# Mutating a minibinder against a VOC domain-containing protein

The target is a VOC domain-containing protein.

Target sequence: MREVPVGSIHHLEIWVPFLERAREEWGWLLGELGYEPFQEWPTGCSWKLNGTYVVVEQTDAITGTSHRRTDPGVNHVAFHAGTRENVDRIRALGADAGWYEMFESKYPHAGGPDHYAAYLLNTDSYEVELVAE

Starting binder: SDDDGLTPAERLQTDRRIRFFQIAIQGASEDGKDEVEAALNQLKKIAGNPKARKAVKRRRKALRALVEAAMEANKDNPKLQKLFRRSLKLLQ

Computed backbone of the complex, before any changes:
Amino acid sequence: MREVPVGSIHHLEIWVPFLERAREEWGWLLGELGYEPFQEWPTGCSWKLNGTYVVVEQTDAITGTSHRRTDPGVNHVAFHAGTRENVDRIRALGADAGWYEMFESKYPHAGGPDHYAAYLLNTDSYEVELVAE
Amino acid sequence: SDDDGLTPAERLQTDRRIRFFQIAIQGASEDGKDEVEAALNQLKKIAGNPKARKAVKRRRKALRALVEAAMEANKDNPKLQKLFRRSLKLLQ
Repeated sequence: MREVPVGSIHHLEIWVPFLERAREEWGWLLGELGYEPFQEWPTGCSWKLNGTYVVVEQTDAITGTSHRRTDPGVNHVAFHAGTRENVDRIRALGADAGWYEMFESKYPHAGGPDHYAAYLLNTDSYEVELVAE
Repeated sequence: SDDDGLTPAERLQTDRRIRFFQIAIQGASEDGKDEVEAALNQLKKIAGNPKARKAVKRRRKALRALVEAAMEANKDNPKLQKLFRRSLKLLQ
């Protein structure tokens, strides 16, 4: 069992307007990144990789119908996606799973010449960045 | 429906792309241009698939009305107006 470094992210919790759609979209993406199903309850679920887990939940407290990347708050989350080939692979499959590419004409260097990444947007307007090693 | 020649999986994928476009257009009254551009690129891919294009054609009037409402709500945003005009061209 791997020790978890102090200061690493313990979990990320994402509130979503429609749980079943988010479960499909996040479950696919996190599964492609090596996460495994972790918890499930009536309003939410999570996936875990090593010492970090990601939660999606449709709570009664939610007030919006979509995430707003350009408001103060979270613009996106970046994941280590392994090799450049793995980034290419996930990018190519993403649209069929509800993850649509941003900055497509600049791939794979939209983040700069020394940065190899794909930027994907889901139906709820959450952006993820998949960064190659 | 079934007479468009799409498998169930292909129909689901097409419907998701159309829904993404709808949500991105609705959110344009509040957010930036990147979501609209990503959604427009998905609409272009549907238009390039003869079977999936039928799904857009069946929804043409409703989708155009949505874009026109977003154009009215965003009169003072020239970059969004450009993307909306491109969207209407695909929805002719």

All structures and binding outcomes here are computed predictions, not laboratory measurements.

## Round 1: A38H

A38, in the binder's second helix, grazes target E101. With histidine there, the binder is predicted to bind far more weakly than the starting design, our first reference. The variant cannot be placed reliably on the target, perhaps because the ring needs more room than the site offers.

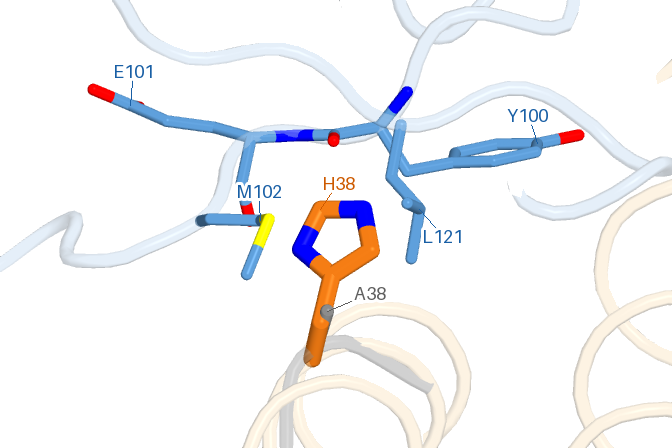
A38H overlaid on the reference pose near target Y100, E101, M102 and L121, with the old side chain gray, the new one orange and target residues blue. The close-ups each come from a single predicted structure, whose polar contacts are dashed; the discussion ignores those that don't recur across predictions.

## Round 2: A38K

The same alanine beside target E101 becomes lysine. The result is a large predicted loss, again without a dependable binding position. A flexible side chain does not rescue the site, which suggests that size matters here.

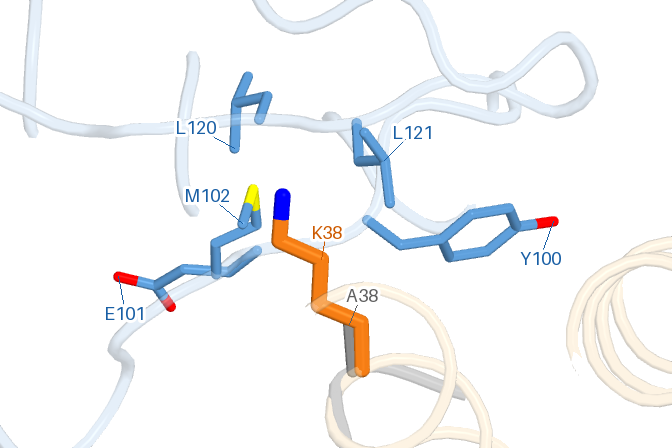
A38K overlaid on the reference pose, near target Y100, E101, M102 and L121.

## Round 3: D34L/E35A/Q42E

On binder helix 2, D34 rests against target M102 and F103, E35 forms a salt bridge with target R69 and touches L121, and Q42 lies against target Y100. The triple mutant is predicted to bind much worse, and its placement is uncertain. Alanine cannot keep the salt bridge, but any of the three mutations could be responsible.

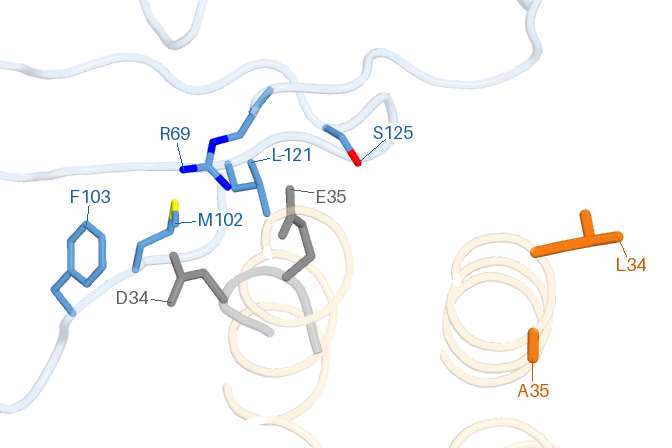
E35A and D34L overlaid on the reference pose, with target R69, M102, F103 and L121.

## Round 4: D31L/D34E/Q42Y

Binder D31 brushes target T70, while D34 and Q42 meet target M102/F103 and Y100, respectively. Changing all three brings a predicted loss. No trustworthy arrangement emerges, so contacts cannot tell us why.

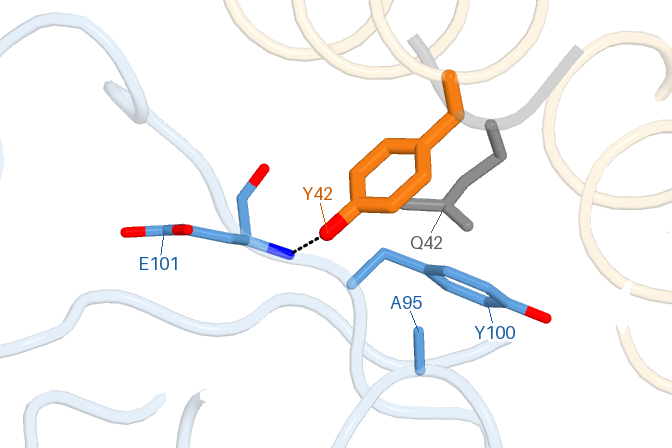
Q42Y beside target A95, Y100 and E101.

## Round 5: F20L/Q26E/Q42H

F20, in binder helix 1, nestles against target Y100 and L121. Binder Q42 also touches Y100, while Q26 has no regular partner. Predicted binding falls sharply, leaving the docking unresolved. Losing the phenyl ring from a hydrophobic patch is one plausible cause, though this round does not isolate it.

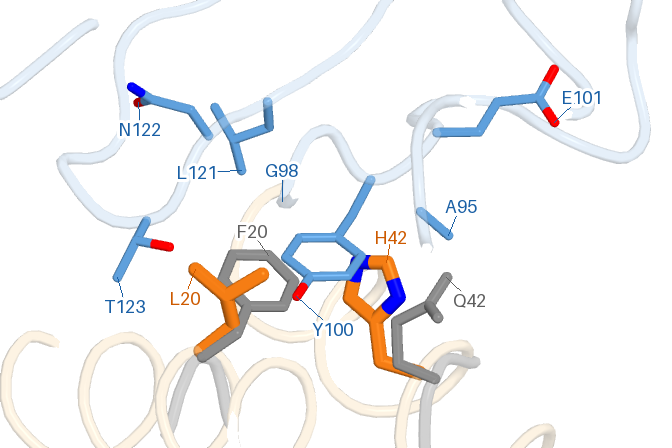
F20L and Q42H overlaid on the reference pose, near target Y100, L121 and T123.

## Round 6: A9K/R16N

In helix 1, binder A9 makes no lasting target contact, and R16 forms a salt bridge with target E24. The double mutant is predicted to bind more tightly and becomes the reference.

K9 stays free, while N16 settles against target T123. Binder R19 gains a salt bridge to target D124 and a hydrogen bond to the T65 backbone, and binder I23 reaches target S66. A shorter residue at 16 may let the helix seat better.

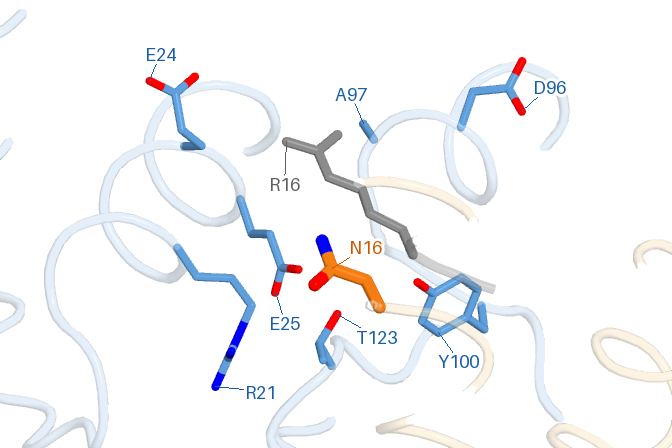
R16N with target E24, E25, Y100 and T123.

## Round 7: R19E/F20Y/Q42K

Besides its new links to target D124 and T65, binder R19 touches target T123 and the similarly charged R21. Binder F20 meets target Y100 and L121, and Q42 shares Y100. This combination is predicted to bind far worse, with no convincing placement. Glutamate might repel target D124, or tyrosine's hydroxyl might fit poorly, but the effects cannot be separated.

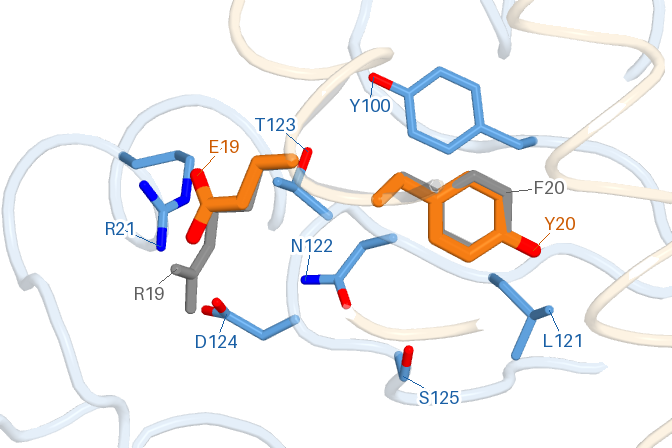
R19E and F20Y overlaid on the reference pose, with target R21, Y100, L121 and D124.

## Round 8: G27Q

Binder G27 has no side chain and no consistent contact with the target. Glutamine gives a predicted gain and is carried forward.

Q27 hydrogen-bonds to target S66 and the backbone of H67. It also leans on target R68 and hydrogen-bonds to it through its own backbone. A polar side chain seems well suited to this loop, and replacing glycine may also steady helix 1.

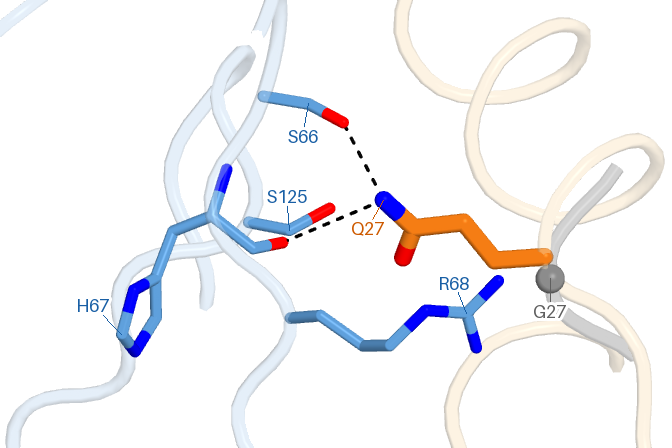
G27Q alongside target S66, H67 and R68.

## Round 9: I23L/Q26E

Binder I23 sits against target S66, and Q26 remains without a partner. Together the mutations are predicted to bind better, and both enter the reference.

L23 now contacts target D124 and E26 skims target R68, although binder R19 loses its hydrogen bond to target T65. Leucine's greater helix preference could help, as could attraction between glutamate and arginine.

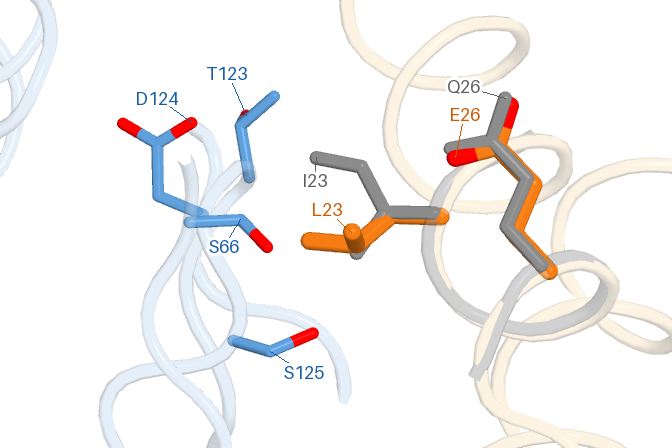
I23L and Q26E with target S66, T123, D124 and S125.

## Round 10: Q13S/L23A

Binder Q13 lies against target D96 and hydrogen-bonds to its backbone, while L23 touches target D124. Shortening both weakens predicted binding.

S13 only brushes target A95, D96 and Y100, and A23 just reaches target S66 and S125. Binder F20 also loses a contact with target T123. The smaller side chains probably fill the interface less well.

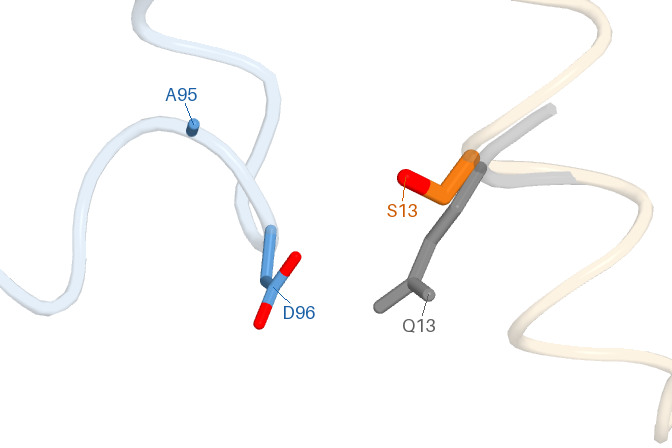
Q13S near target A95 and D96.

## Round 11: E68L

E68, in binder helix 3, does not engage the target. Leucine leaves predicted binding essentially unchanged and is not kept. It finds no partner either, as expected for a position outside the interface.

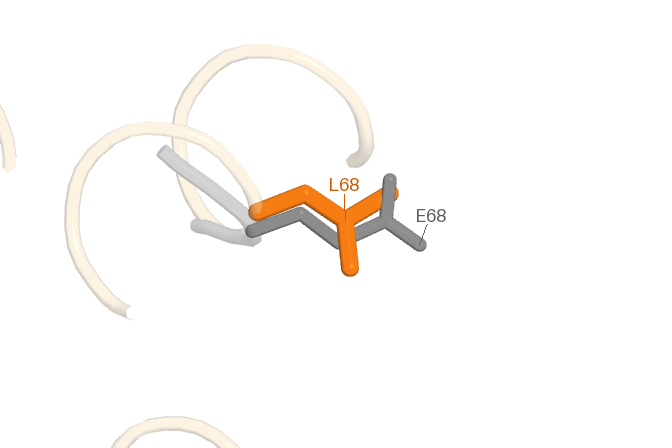
E68L, with no target residue near enough to draw.

## Round 12: E26P

Binder E26 makes only glancing contact with target R68. Proline causes a large predicted loss.

P26 has no stable target contact, and its neighbors suffer too: F20 leaves target T123, L23 leaves target D124, and Q27 loses its hydrogen bond to target H67. Proline lacks the backbone NH that a helix uses for hydrogen bonding, so it likely distorts this stretch.

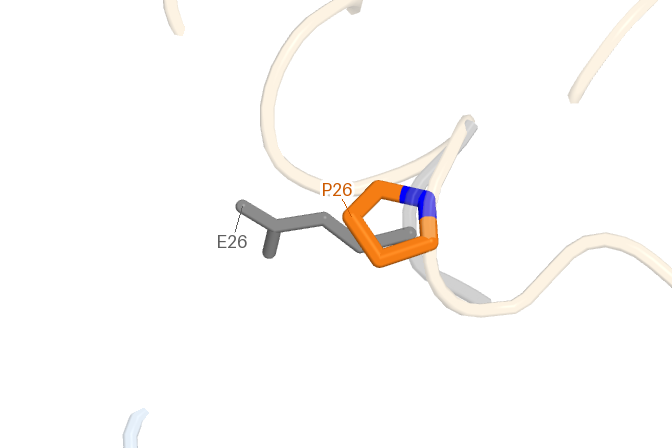
E26P, with no target residue within drawing range.

## Round 13: F20Q

In the current reference, binder F20 presses against target Y100, L121 and T123. With glutamine, the design is predicted to bind much more weakly and has no clear docking position. This single mutation suggests that the patch needs a large hydrophobic side chain. The earlier losses involving leucine and tyrosine are consistent with a narrower preference for phenylalanine.

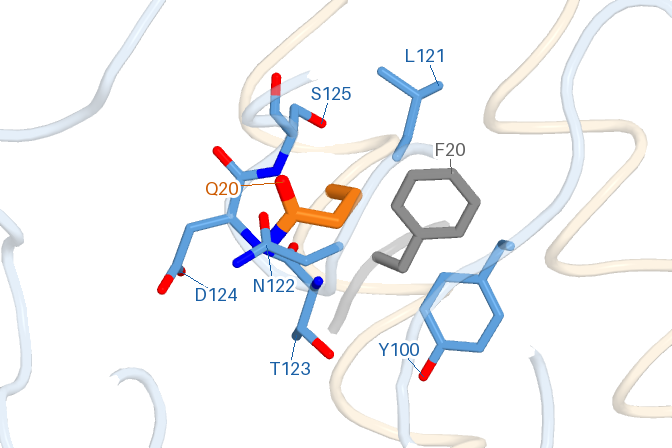
F20Q overlaid on the reference pose, near target Y100, L121 and T123.

## Round 14: N16R

Binder N16, which rests on target T123, reverts to arginine. The predicted loss is large.

R16 keeps the T123 contact and forms salt bridges with target E24 and E25. However, target D96 loses both its backbone hydrogen bond with binder Q13 and its salt bridge with binder R17. The long side chain may shift the helix, so that new salt bridges come at the expense of more useful contacts.

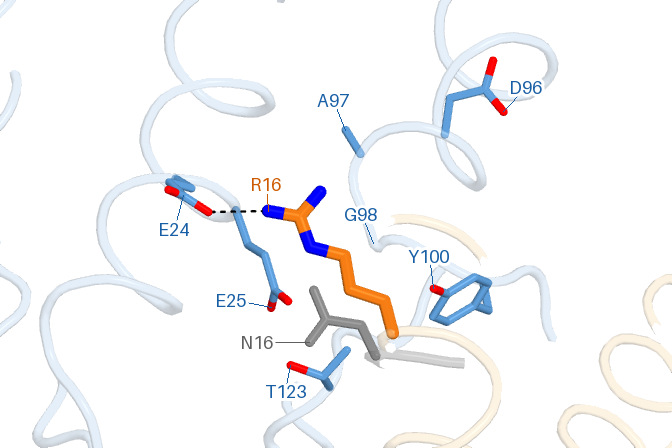
N16R with target E24, E25, D96 and T123.

## Round 15: N16F/E35Q

Binder N16 touches target T123, while E35 pairs with target R69 and contacts L121. This variant is predicted to bind far worse.

F16 lies against target R21 and T123. Q35 keeps target L121 and hydrogen-bonds to S125, but the salt bridge is gone, and binder R19 and F20 lose touch with target T123. Bulk at 16, lost charge at 35, or both could account for the drop.

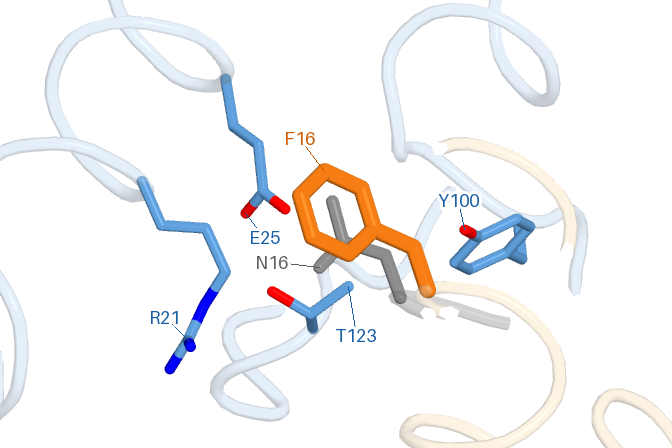
N16F among target R21, E25, Y100 and T123.

## Round 16: D34I/K45G

Binder D34 lies against target M102 and F103, and K45 now grazes target A95. Replacing them produces a steep predicted loss.

I34 keeps the same partners, while G45 has none. Over on helix 1, binder N16, L23 and Q27 lose contacts with target T123, D124 and H67, respectively. Glycine may loosen helix 2, but the local contacts do not explain these distant changes.

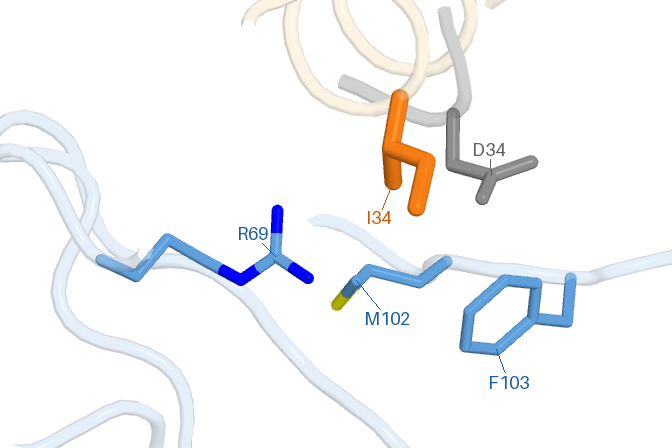
D34I beside target R69, M102 and F103.

## Round 17: R19Q/L23F/A38F

Binder R19 touches target T123 near R21, L23 meets target D124, and A38 lightly contacts target E101, M102 and L121. The triple mutant is predicted to bind much more weakly.

F38 presses into target Y100, E101, M102 and L121, but Q19 disengages and F23 only skims target S66. Binder R17 also loses its salt bridge to target D96. The ring at 38 may prop the surfaces apart, which would agree with rounds 1 and 2, though the other mutations could contribute.

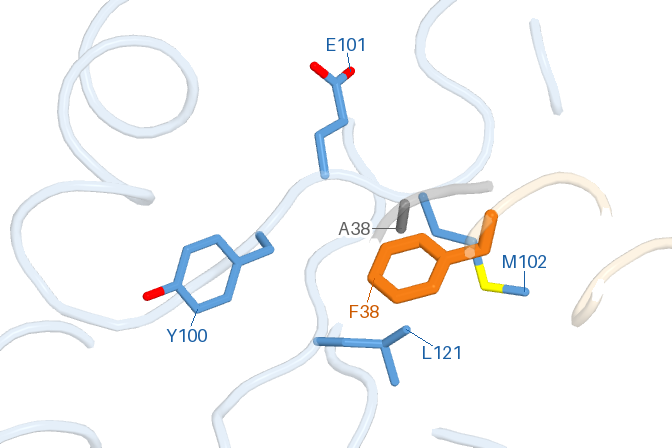
A38F with target Y100, E101, M102 and L121.

## Round 18: R19I/D31T/K45R

Binder R19 contacts target T123 while holding its positive charge close to target R21. Binder D31 and K45 just reach target T70 and A95, respectively. The combination yields a predicted gain and becomes the reference.

I19 keeps T123 without the charge conflict, T31 sits more firmly on T70, and R45 still only brushes A95. Binder E30 gains a salt bridge to target R68 and E35 a hydrogen bond to target S125, while Q27 gives up its backbone bond to R68. Relieved repulsion may help, but no mutation can take sole credit, and earlier combinations that removed R19 fared poorly.

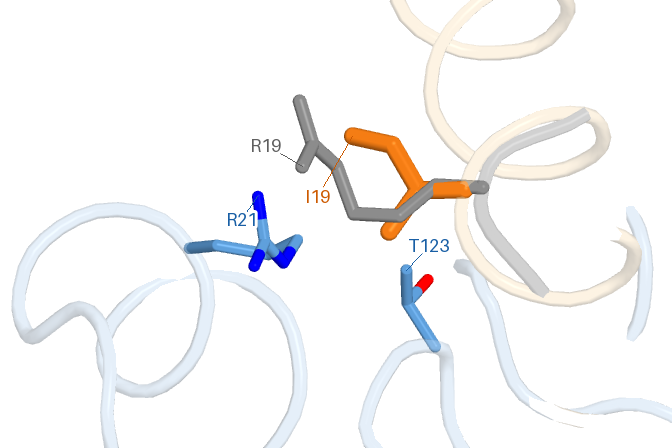
R19I next to target R21 and T123.

## The final design

The round 18 design is the best overall and is predicted to bind far more tightly than the start. It carries A9K/R16N/R19I/I23L/Q26E/G27Q/D31T/K45R.

Final sequence: SDDDGLTPKERLQTDNRIIFFQLAIEQASETGKDEVEAALNQLKRIAGNPKARKAVKRRRKALRALVEAAMEANKDNPKLQKLFRRSLKLLQ

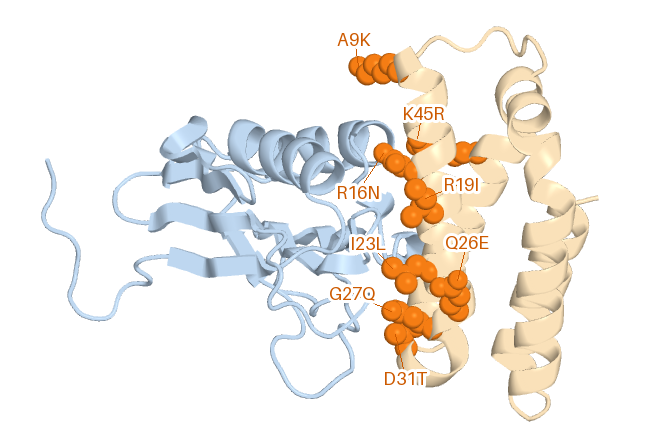
The final complex, with the target pale blue, the binder pale orange and side chains that differ from the start shown as orange spheres.

## What this target wants from a binder

The predictions favor an interface built on binder helices 1 and 2. Single mutations give the clearest guidance: phenylalanine at 20 against target Y100, L121 and T123, glutamine at 27 to hydrogen-bond with the target's S66–R68 loop, compact asparagine over arginine at 16, and a small alanine at 38.

Other preferences rest on combined mutations or modelled contacts alone. Binder Q13 and R17 offer long polar side chains to target D96, while acidic E30 and E35 pair with target R68 and R69. Aliphatic residues at 19 and 23 cover target T123 and D124, and threonine at 31 meets target T70. On helix 2, binder D34 contacts target M102 and F103, N41 hydrogen-bonds to target E104, and Q42 rests on target Y100.

The predictions argue against bulk at 16 or 38, a polar replacement for F20, proline within helix 1, and shortening 13 and 23 together. They also caution against judging a mutation by its own new contacts, since an added salt bridge or a well-packed ring can accompany a large predicted loss when neighboring residues lose their hold.